Mutating a minibinder against a bacterial acylneuraminate cytidylyltransferase family protein

The target is a bacterial acylneuraminate cytidylyltransferase family protein, with the sequence: MTKQPIPNTLAIIPARGGSKGLPRKNVKPLGGIPLIAHTIQAALKSRLERVIVSTDDDEIAEIARDWGAEVPFKRPPEFSSDQSTSLSVLLHALQWMEESANYQVNHVIFLQPTSPFRNAQHIDAALQKHLYSDKNSLIGVTDVQEFHPYFMFKLDSTDSLAPLFQFEKRPLRRQDLPAFYRINGAIYISKRSYYTNLPEKAAIFDWDSLAAYVMDAPSSIDINDYLDFQRAELMLREKGEEIG

The starting minibinder is: MSEAERIAEEMLEALAKAKSKEELEEIYMRYLRKLVRSPGANDKQVIYFKKKMFDAWARKFGDDDFYVD

Predicted structure:
Amino acid sequence: MTKQPIPNTLAIIPARGGSKGLPRKNVKPLGGIPLIAHTIQAALKSRLERVIVSTDDDEIAEIARDWGAEVPFKRPPEFSSDQSTSLSVLLHALQWMEESANYQVNHVIFLQPTSPFRNAQHIDAALQKHLYSDKNSLIGVTDVQEFHPYFMFKLDSTDSLAPLFQFEKRPLRRQDLPAFYRINGAIYISKRSYYTNLPEKAAIFDWDSLAAYVMDAPSSIDINDYLDFQRAELMLREKGEEIG
Amino acid sequence: MSEAERIAEEMLEALAKAKSKEELEEIYMRYLRKLVRSPGANDKQVIYFKKKMFDAWARKFGDDDFYVD
Repeated sequence: MTKQPIPNTLAIIPARGGSKGLPRKNVKPLGGIPLIAHTIQAALKSRLERVIVSTDDDEIAEIARDWGAEVPFKRPPEFSSDQSTSLSVLLHALQWMEESANYQVNHVIFLQPTSPFRNAQHIDAALQKHLYSDKNSLIGVTDVQEFHPYFMFKLDSTDSLAPLFQFEKRPLRRQDLPAFYRINGAIYISKRSYYTNLPEKAAIFDWDSLAAYVMDAPSSIDINDYLDFQRAELMLREKGEEIG
Repeated sequence: MSEAERIAEEMLEALAKAKSKEELEEIYMRYLRKLVRSPGANDKQVIYFKKKMFDAWARKFGDDDFYVD
């Protein structure tokens, strides 16, 4: 027997009740189940040992429990405002689990509900890569594709463009562009030790010690607004359609 | 026997009958949802349920290497 939960791995799923871009998005059904449930299912099916939801909202907490996640606390108001950082949410959850639940944590996995197509296989692959890495952190990334930085500009107040990057030789053809990657928001993993003695405004991952888990564009969809939600619904219908 | 123990026994019987990895996962999720709603559920029970799902997975379908590159 070799497949087992990986000890001392804590998944934190942040889900605030007050969302600005898409009201109540975490409970809004996507493909017939609440948005947050896609992430809860992915985490529970993975090798992650503990999966908790941090929320200030009683409806979200009930839904999270209904889908099998632990909700060991109600997120305090000081970590539930528009000014609250992801780091503050993560640190509160981590401290609660270590101090109140006496749960030893070696690795923290931060899973945003807005990445509903990141699944258990993605989580397991990323976690294995992190465990074999010499880096403090790992993040999910995806290819920038048509929004390549070599074709980006700053725009000044006179509508004049300046290239984002300076080149000695500008690539002439699209096939000559180097591969670039962007944070996709789907997976953040760090060693527990990274969170010791951080400045208050530090990132949830270590910029100076960082590995990547590359994901394809469909799996990297990030839901921020109504259009994103509609696109995600269309993709589920195309992927899941069968003649009955 | 406790409610958690009853839920666990039912899950183990259902896992034994699963015919696919997808069915194993659905069974595990169904019974885990029952467990976490029951009074007094704790972290050891949650971990136990996941361990039993993976035991059934390995027994029925063999181990998978999840390393990707």

All structures and binding effects described here are computed by a model, and none has been measured.

The first variant combines L32F and D55E. In the starting design, our baseline, L32 on the binder's second helix rests against target L44 and G68, while D55 on the third helix hydrogen bonds to target Q4. Predicted binding is reduced, and the model cannot place the binder reliably. A phenyl ring may crowd the space that leucine fills, but the two mutations cannot be separated here. Neither is kept.

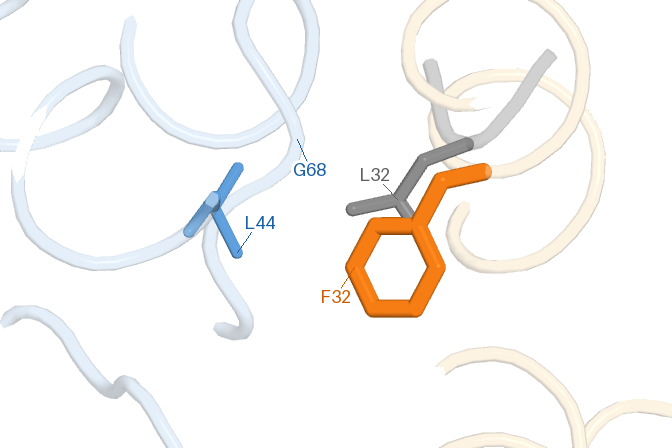
L32F beside target L44 and G68, with the old side chain in gray, the new one in orange and target residues in blue. These views use one predicted model apiece and draw its polar contacts as dashes; some don't hold up in repeat predictions, and the text doesn't count them.

E25D shortens an acidic side chain on the second helix that lies against target K45. The mutation is predicted to be tolerated. Aspartate still reaches K45, so either acid seems to serve, although F66 and Y67 in the binder's tail stop packing against target Q128. With nothing gained, the baseline stands.

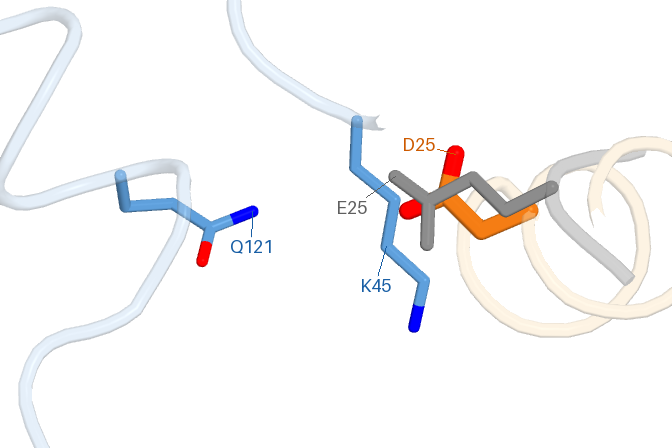
E25D with target K45 and Q121.

Next come V36R and F66I together. V36, on the second helix, touches target G68, and F66 lies across target D124, A125 and Q128. This variant scores above the baseline and replaces it. R36 keeps the G68 contact, hydrogen bonds to that residue's backbone and forms a salt bridge with target E70, while I66 moves over to target K3. Arginine's reach to polar partners is the more appealing explanation, though this pair alone cannot establish it.

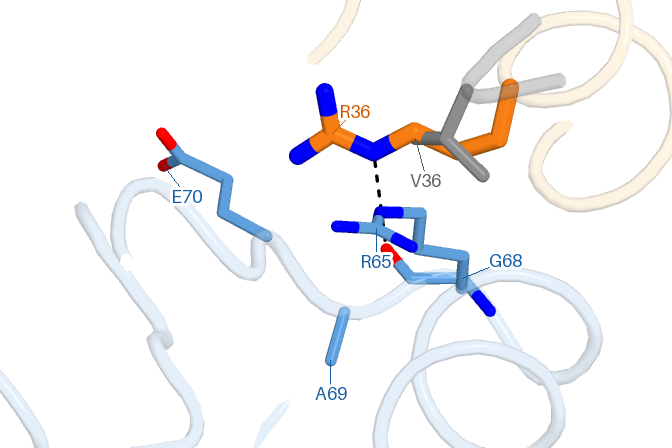
V36R with target R65, G68, A69 and E70.

D43F removes an aspartate on the third helix that leans on target R50 and forms a salt bridge with it. The predicted effect is strongly positive, and F43 joins the baseline. The ring lies against target E49, R50 and Y103. Charged residues have nonpolar stems, and covering those along with the neighboring tyrosine is probably worth more than an ion pair exposed to water.

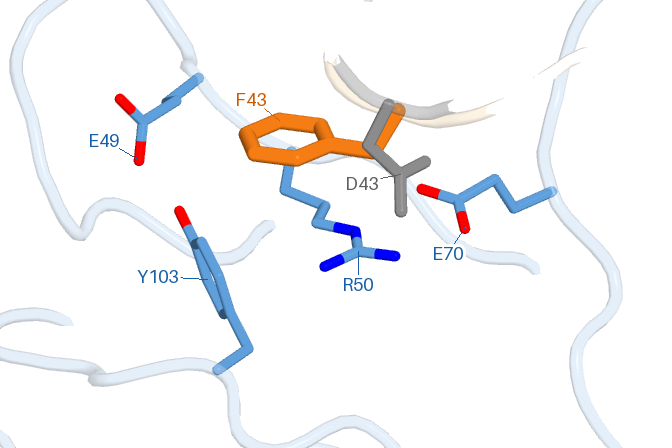
D43F with target E49, R50, E70 and Y103.

I66F restores the original tail residue at a position where isoleucine now only grazes target Q128. Predicted binding is essentially unchanged, so I66 stays. The phenylalanine picks up target K3 and D124 to no evident benefit. This suggests that the earlier gain from V36R and F66I came mainly from the arginine.

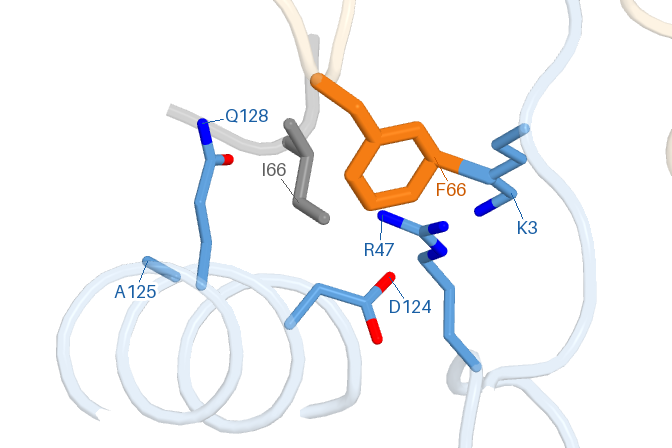
I66F with target K3, R47, D124, A125 and Q128.

The following variant pairs L32Y with I66R. In the baseline L32 sits against target L44, and I66 makes its glancing contact with Q128. The pair is predicted to be severely damaging and is dropped. Y32 touches target L44 and G68, and R66 gains a salt bridge to target D124 and a hydrogen bond to the backbone of target K45. However, binder Y28 no longer packs against L44, and R36 loses its hydrogen bond to G68. The bulky tyrosine may unsettle its neighbors on the helix, though R66 could share the blame.

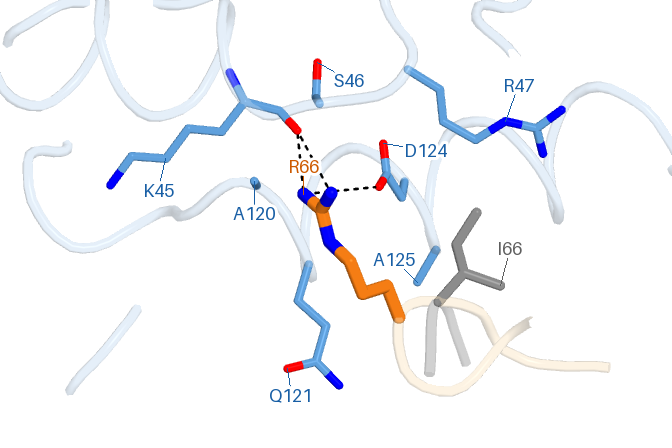
I66R with target K45, S46, R47, A120, Q121, D124 and A125.

L32A with I47K trims the leucine that meets target L44 and puts a charge on the third helix, where I47 rests on target E49. The variant scores far below the baseline and is set aside. K47 does form a salt bridge with E49, but A32 loses L44 and only brushes G68. Other contacts rearrange: R36, for example, gains target R65 but loses its hydrogen bond to G68, and binder K51 leaves target P5. Lost hydrophobic packing at either mutated site could outweigh the new ion pair.

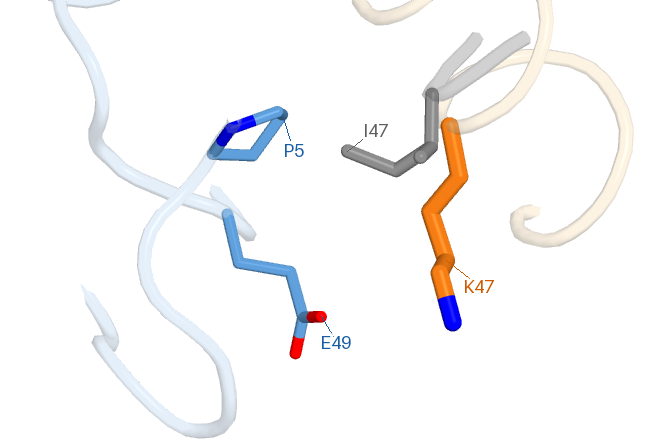
I47K with target P5 and E49.

D55S changes an aspartate that, in the present baseline, only skims target T2 and Q4. The predicted effect is neutral, and D55 is retained. Serine is left with a marginal contact to T2. The hydrogen bond to Q4 seen in the starting design had already faded, so there was probably little to lose.

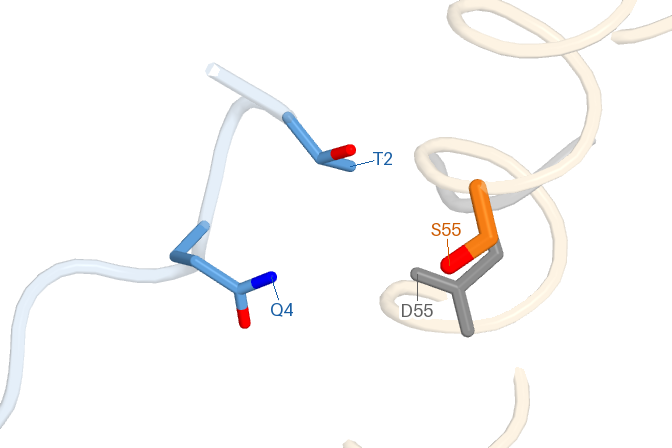
D55S with target T2 and Q4.

F43Q and F54N exchange the third helix's phenylalanines for amides. F43 covers target E49, R50 and Y103, while F54 nestles against target K3, Q4, P5 and R47. Predicted binding is greatly reduced, and both phenylalanines stay. Q43 holds on only to R50, and N54 hydrogen bonds to the K3 backbone but gives up P5 and R47. The binder also shifts, with Y28 leaving target L44 and I47 leaving target E49. Small polar groups apparently cannot replace the surface these rings bury, although each mutation's share is unknown.

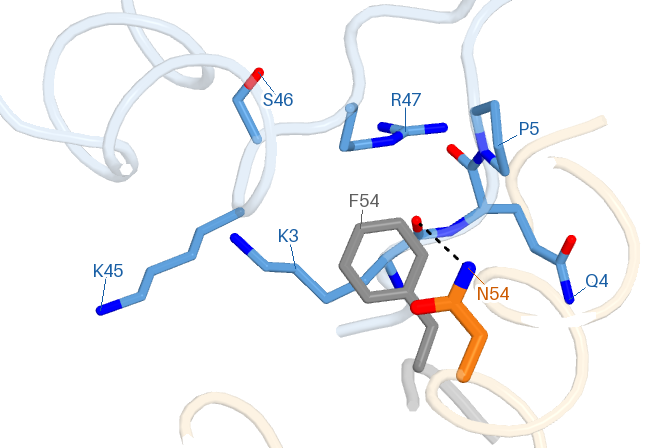
F54N with target K3, Q4, P5, K45, S46 and R47.

D64E lengthens a tail residue that has no consistent contact with the target. The variant scores about level with the baseline and is not adopted. Glutamate just reaches target K3, and so fleeting an encounter probably adds little, even between opposite charges.

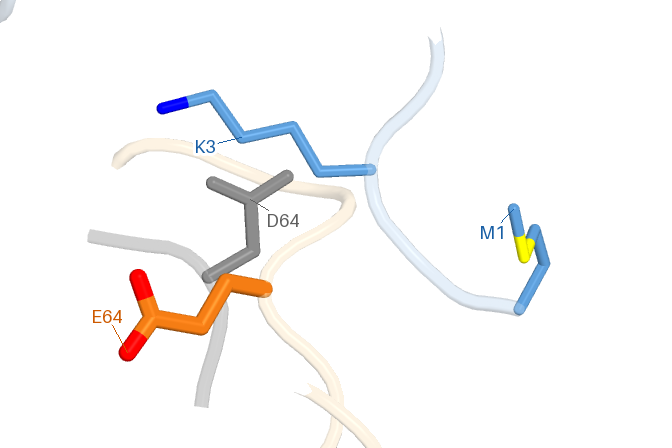
D64E with target M1 and K3.

L32F returns, now with K50R. L32 contacts target L44, and binder K50, on the third helix, lies against target P5 and L44 while hydrogen bonding to the backbone of L44, S46 and L48. The predicted effect is strongly negative, with no dependable binding mode, and the baseline holds. Lysine's compact ammonium group may suit that cluster of backbone carbonyls better than a broad, flat guanidinium. But L32F was also present in the earlier variant that could not be placed, so the loss cannot be pinned on K50R.

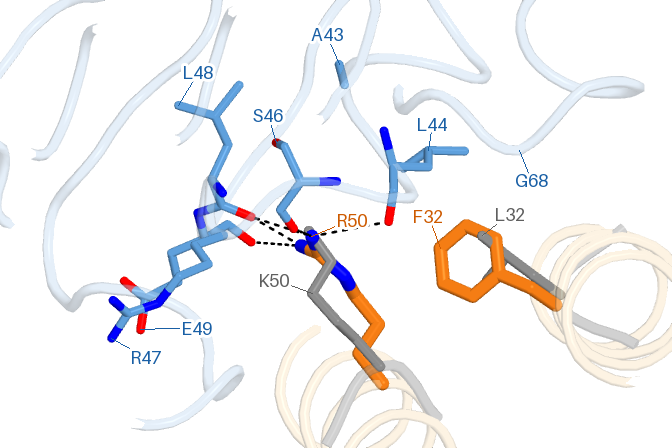
K50R and L32F with target A43, L44, S46, R47, L48, E49 and G68.

F54E, on its own, puts an acid in place of the ring that sits among target K3, Q4, P5 and R47. It is far inferior by the score and is discarded. The model no longer settles on a position for the binder. Although a lysine and an arginine are nearby, this site seems to need a broad nonpolar face against the proline and the side-chain stems, which also fits the result for the variant carrying N54.

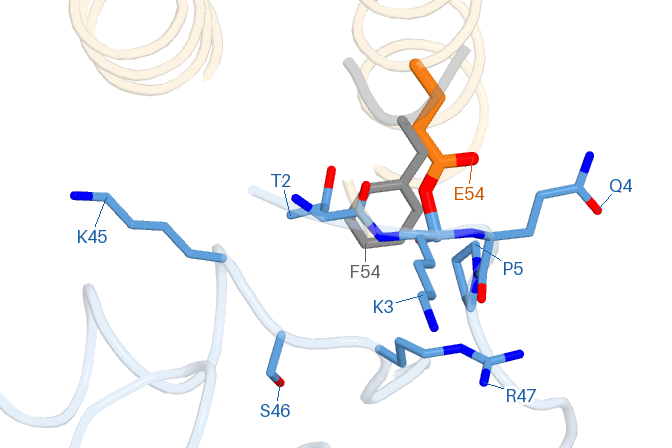
F54E with target T2, K3, Q4, P5, K45, S46 and R47.

F43Y adds a hydroxyl to the ring lying on target E49, R50 and Y103. The mutation is predicted to be advantageous, and Y43 enters the baseline. Tyrosine keeps R50 and Y103 but no longer packs on E49, and no new hydrogen bond appears. The contacts therefore do not explain the gain, though a ring with a polar tip may suit a partly exposed site.

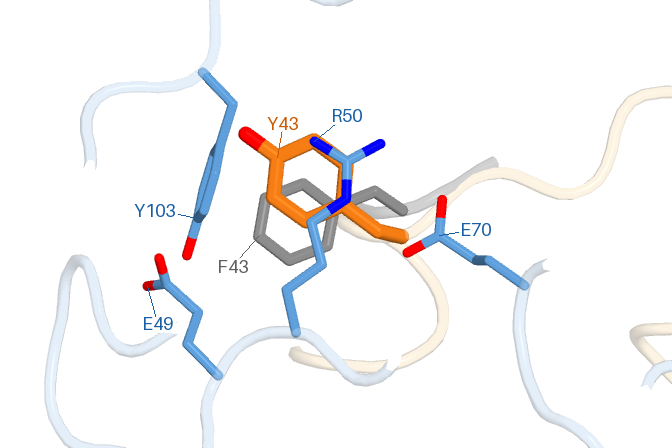
F43Y with target E49, R50, E70 and Y103.

Y67K replaces a tail tyrosine that spreads over target K3, R47, D124 and Q128. Predicted binding is about the same, and the tyrosine remains. K67 makes no lasting contact with the target at all. Since the ring's contacts can vanish at no clear cost, they probably contribute little.

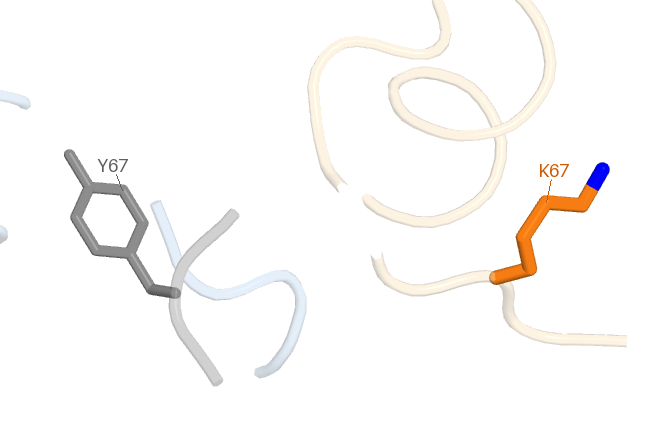
Y67K, with the old binder laid onto the new pose and no target residue near enough to be drawn.

A41S is combined with D55S. A41, in the loop between the second and third helices, has no regular partner on the target, and D55 lightly touches target T2 and Q4. The pair is predicted to be tolerated but is not carried forward. S41 likewise finds no partner and S55 only skims T2, as one would expect of peripheral positions.

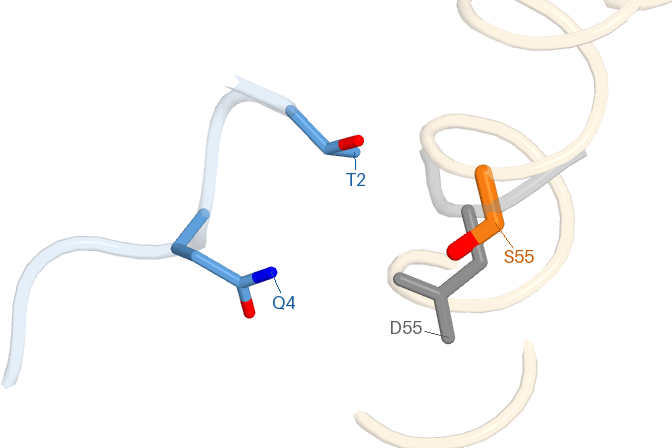
D55S with target T2 and Q4.

I66W enlarges the tail isoleucine, which in this baseline rests on target M1. The variant scores neither clearly above nor below the baseline, so I66 is kept. Tryptophan lies on target Q128 instead. Isoleucine, phenylalanine and tryptophan find different partners with similar results, which suggests a mobile tail with no fixed pocket.

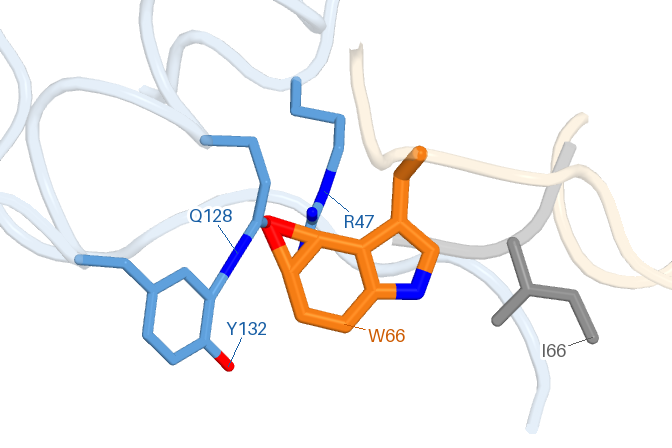
I66W with target R47, Q128 and Y132, the old binder laid onto the new pose.

E25D is then paired with R36V. E25 lies against target K45, and R36 both touches target G68 and hydrogen bonds to its backbone. Predicted binding is reduced, and the baseline is unchanged. D25 and V36 keep the packing contacts, but valine cannot make the hydrogen bond. Target L44 also loses packing from binder Y28 while gaining it from K50. Because E25D alone was tolerated in the starting design, losing the arginine is the likelier cause.

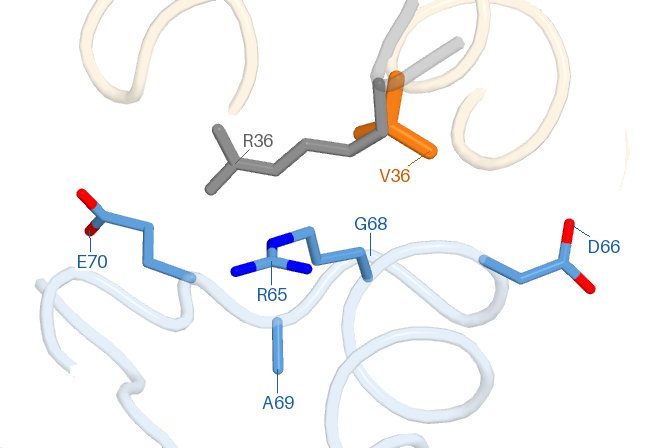
R36V with target R65, D66, G68, A69 and E70.

Y67W offers a larger ring where tyrosine meets target K3, R47, D124 and Q128. The predicted effect is negligible, and Y67 stays. Tryptophan retains only R47 and Q128. As with lysine, the tail's contacts change without an apparent consequence.

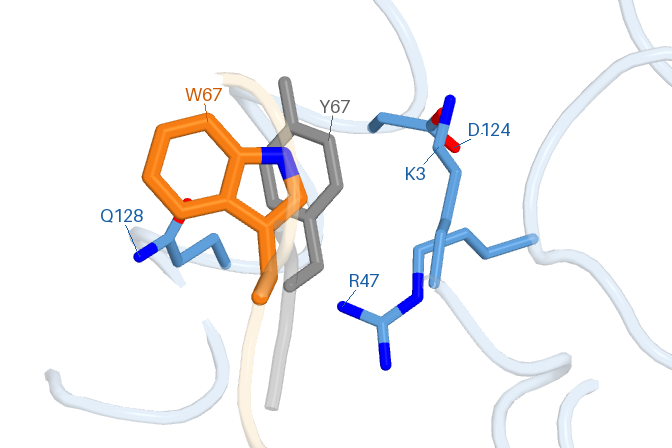
Y67W with target K3, R47, D124 and Q128.

The best design overall carries V36R, D43Y and F66I. Its modelled interface is confident, and its predicted binding is greatly improved over the start. Its sequence is: MSEAERIAEEMLEALAKAKSKEELEEIYMRYLRKLRRSPGANYKQVIYFKKKMFDAWARKFGDDDIYVD

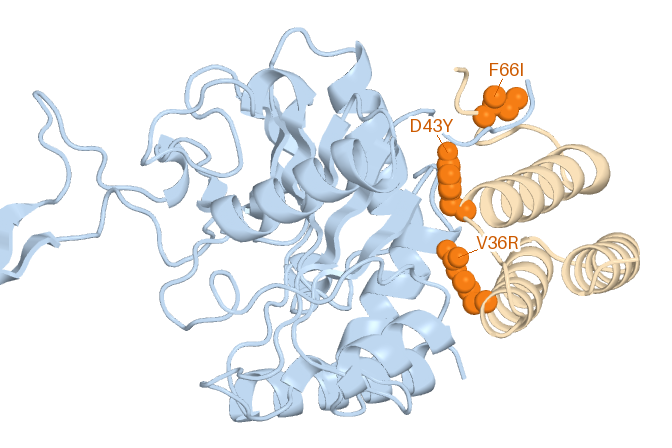
The final complex, with the target in pale blue, the binder in pale orange and the side chains that differ from the start as orange spheres.

The predictions favor a binder that holds this target mainly through its second and third helices. The best evidence is for an aromatic ring at binder position 43, preferably tyrosine, over target R50 and Y103, and for phenylalanine at 54 against target K3, Q4, P5 and R47. Arginine is favored at 36, apparently for reaching the backbone of target G68, since its salt bridge to E70 does not persist in the final model.

Leucine at binder position 32, against target L44, looks worth preserving: every variant with a larger or smaller residue there scores lower, although each has a second mutation. With the same caveat, the predictions favor I47 against target E49 and K50 at the backbone of target L44, S46 and L48. Binder Y28 and M29 also cover L44, and R33 and R37 pair with target D66, but these were never mutated, so their importance rests on the structure alone.

There is more latitude at binder positions 25, 41, 55 and 64, and at 66 and 67 in the tail, where most substitutions leave predicted binding unchanged. What the predictions discourage is replacing the rings or the neighboring aliphatic side chains on the two helices with polar or charged groups. A new salt bridge or hydrogen bond is no assurance of better predicted binding here, and the largest predicted gain comes from giving up a salt bridge for an aromatic ring.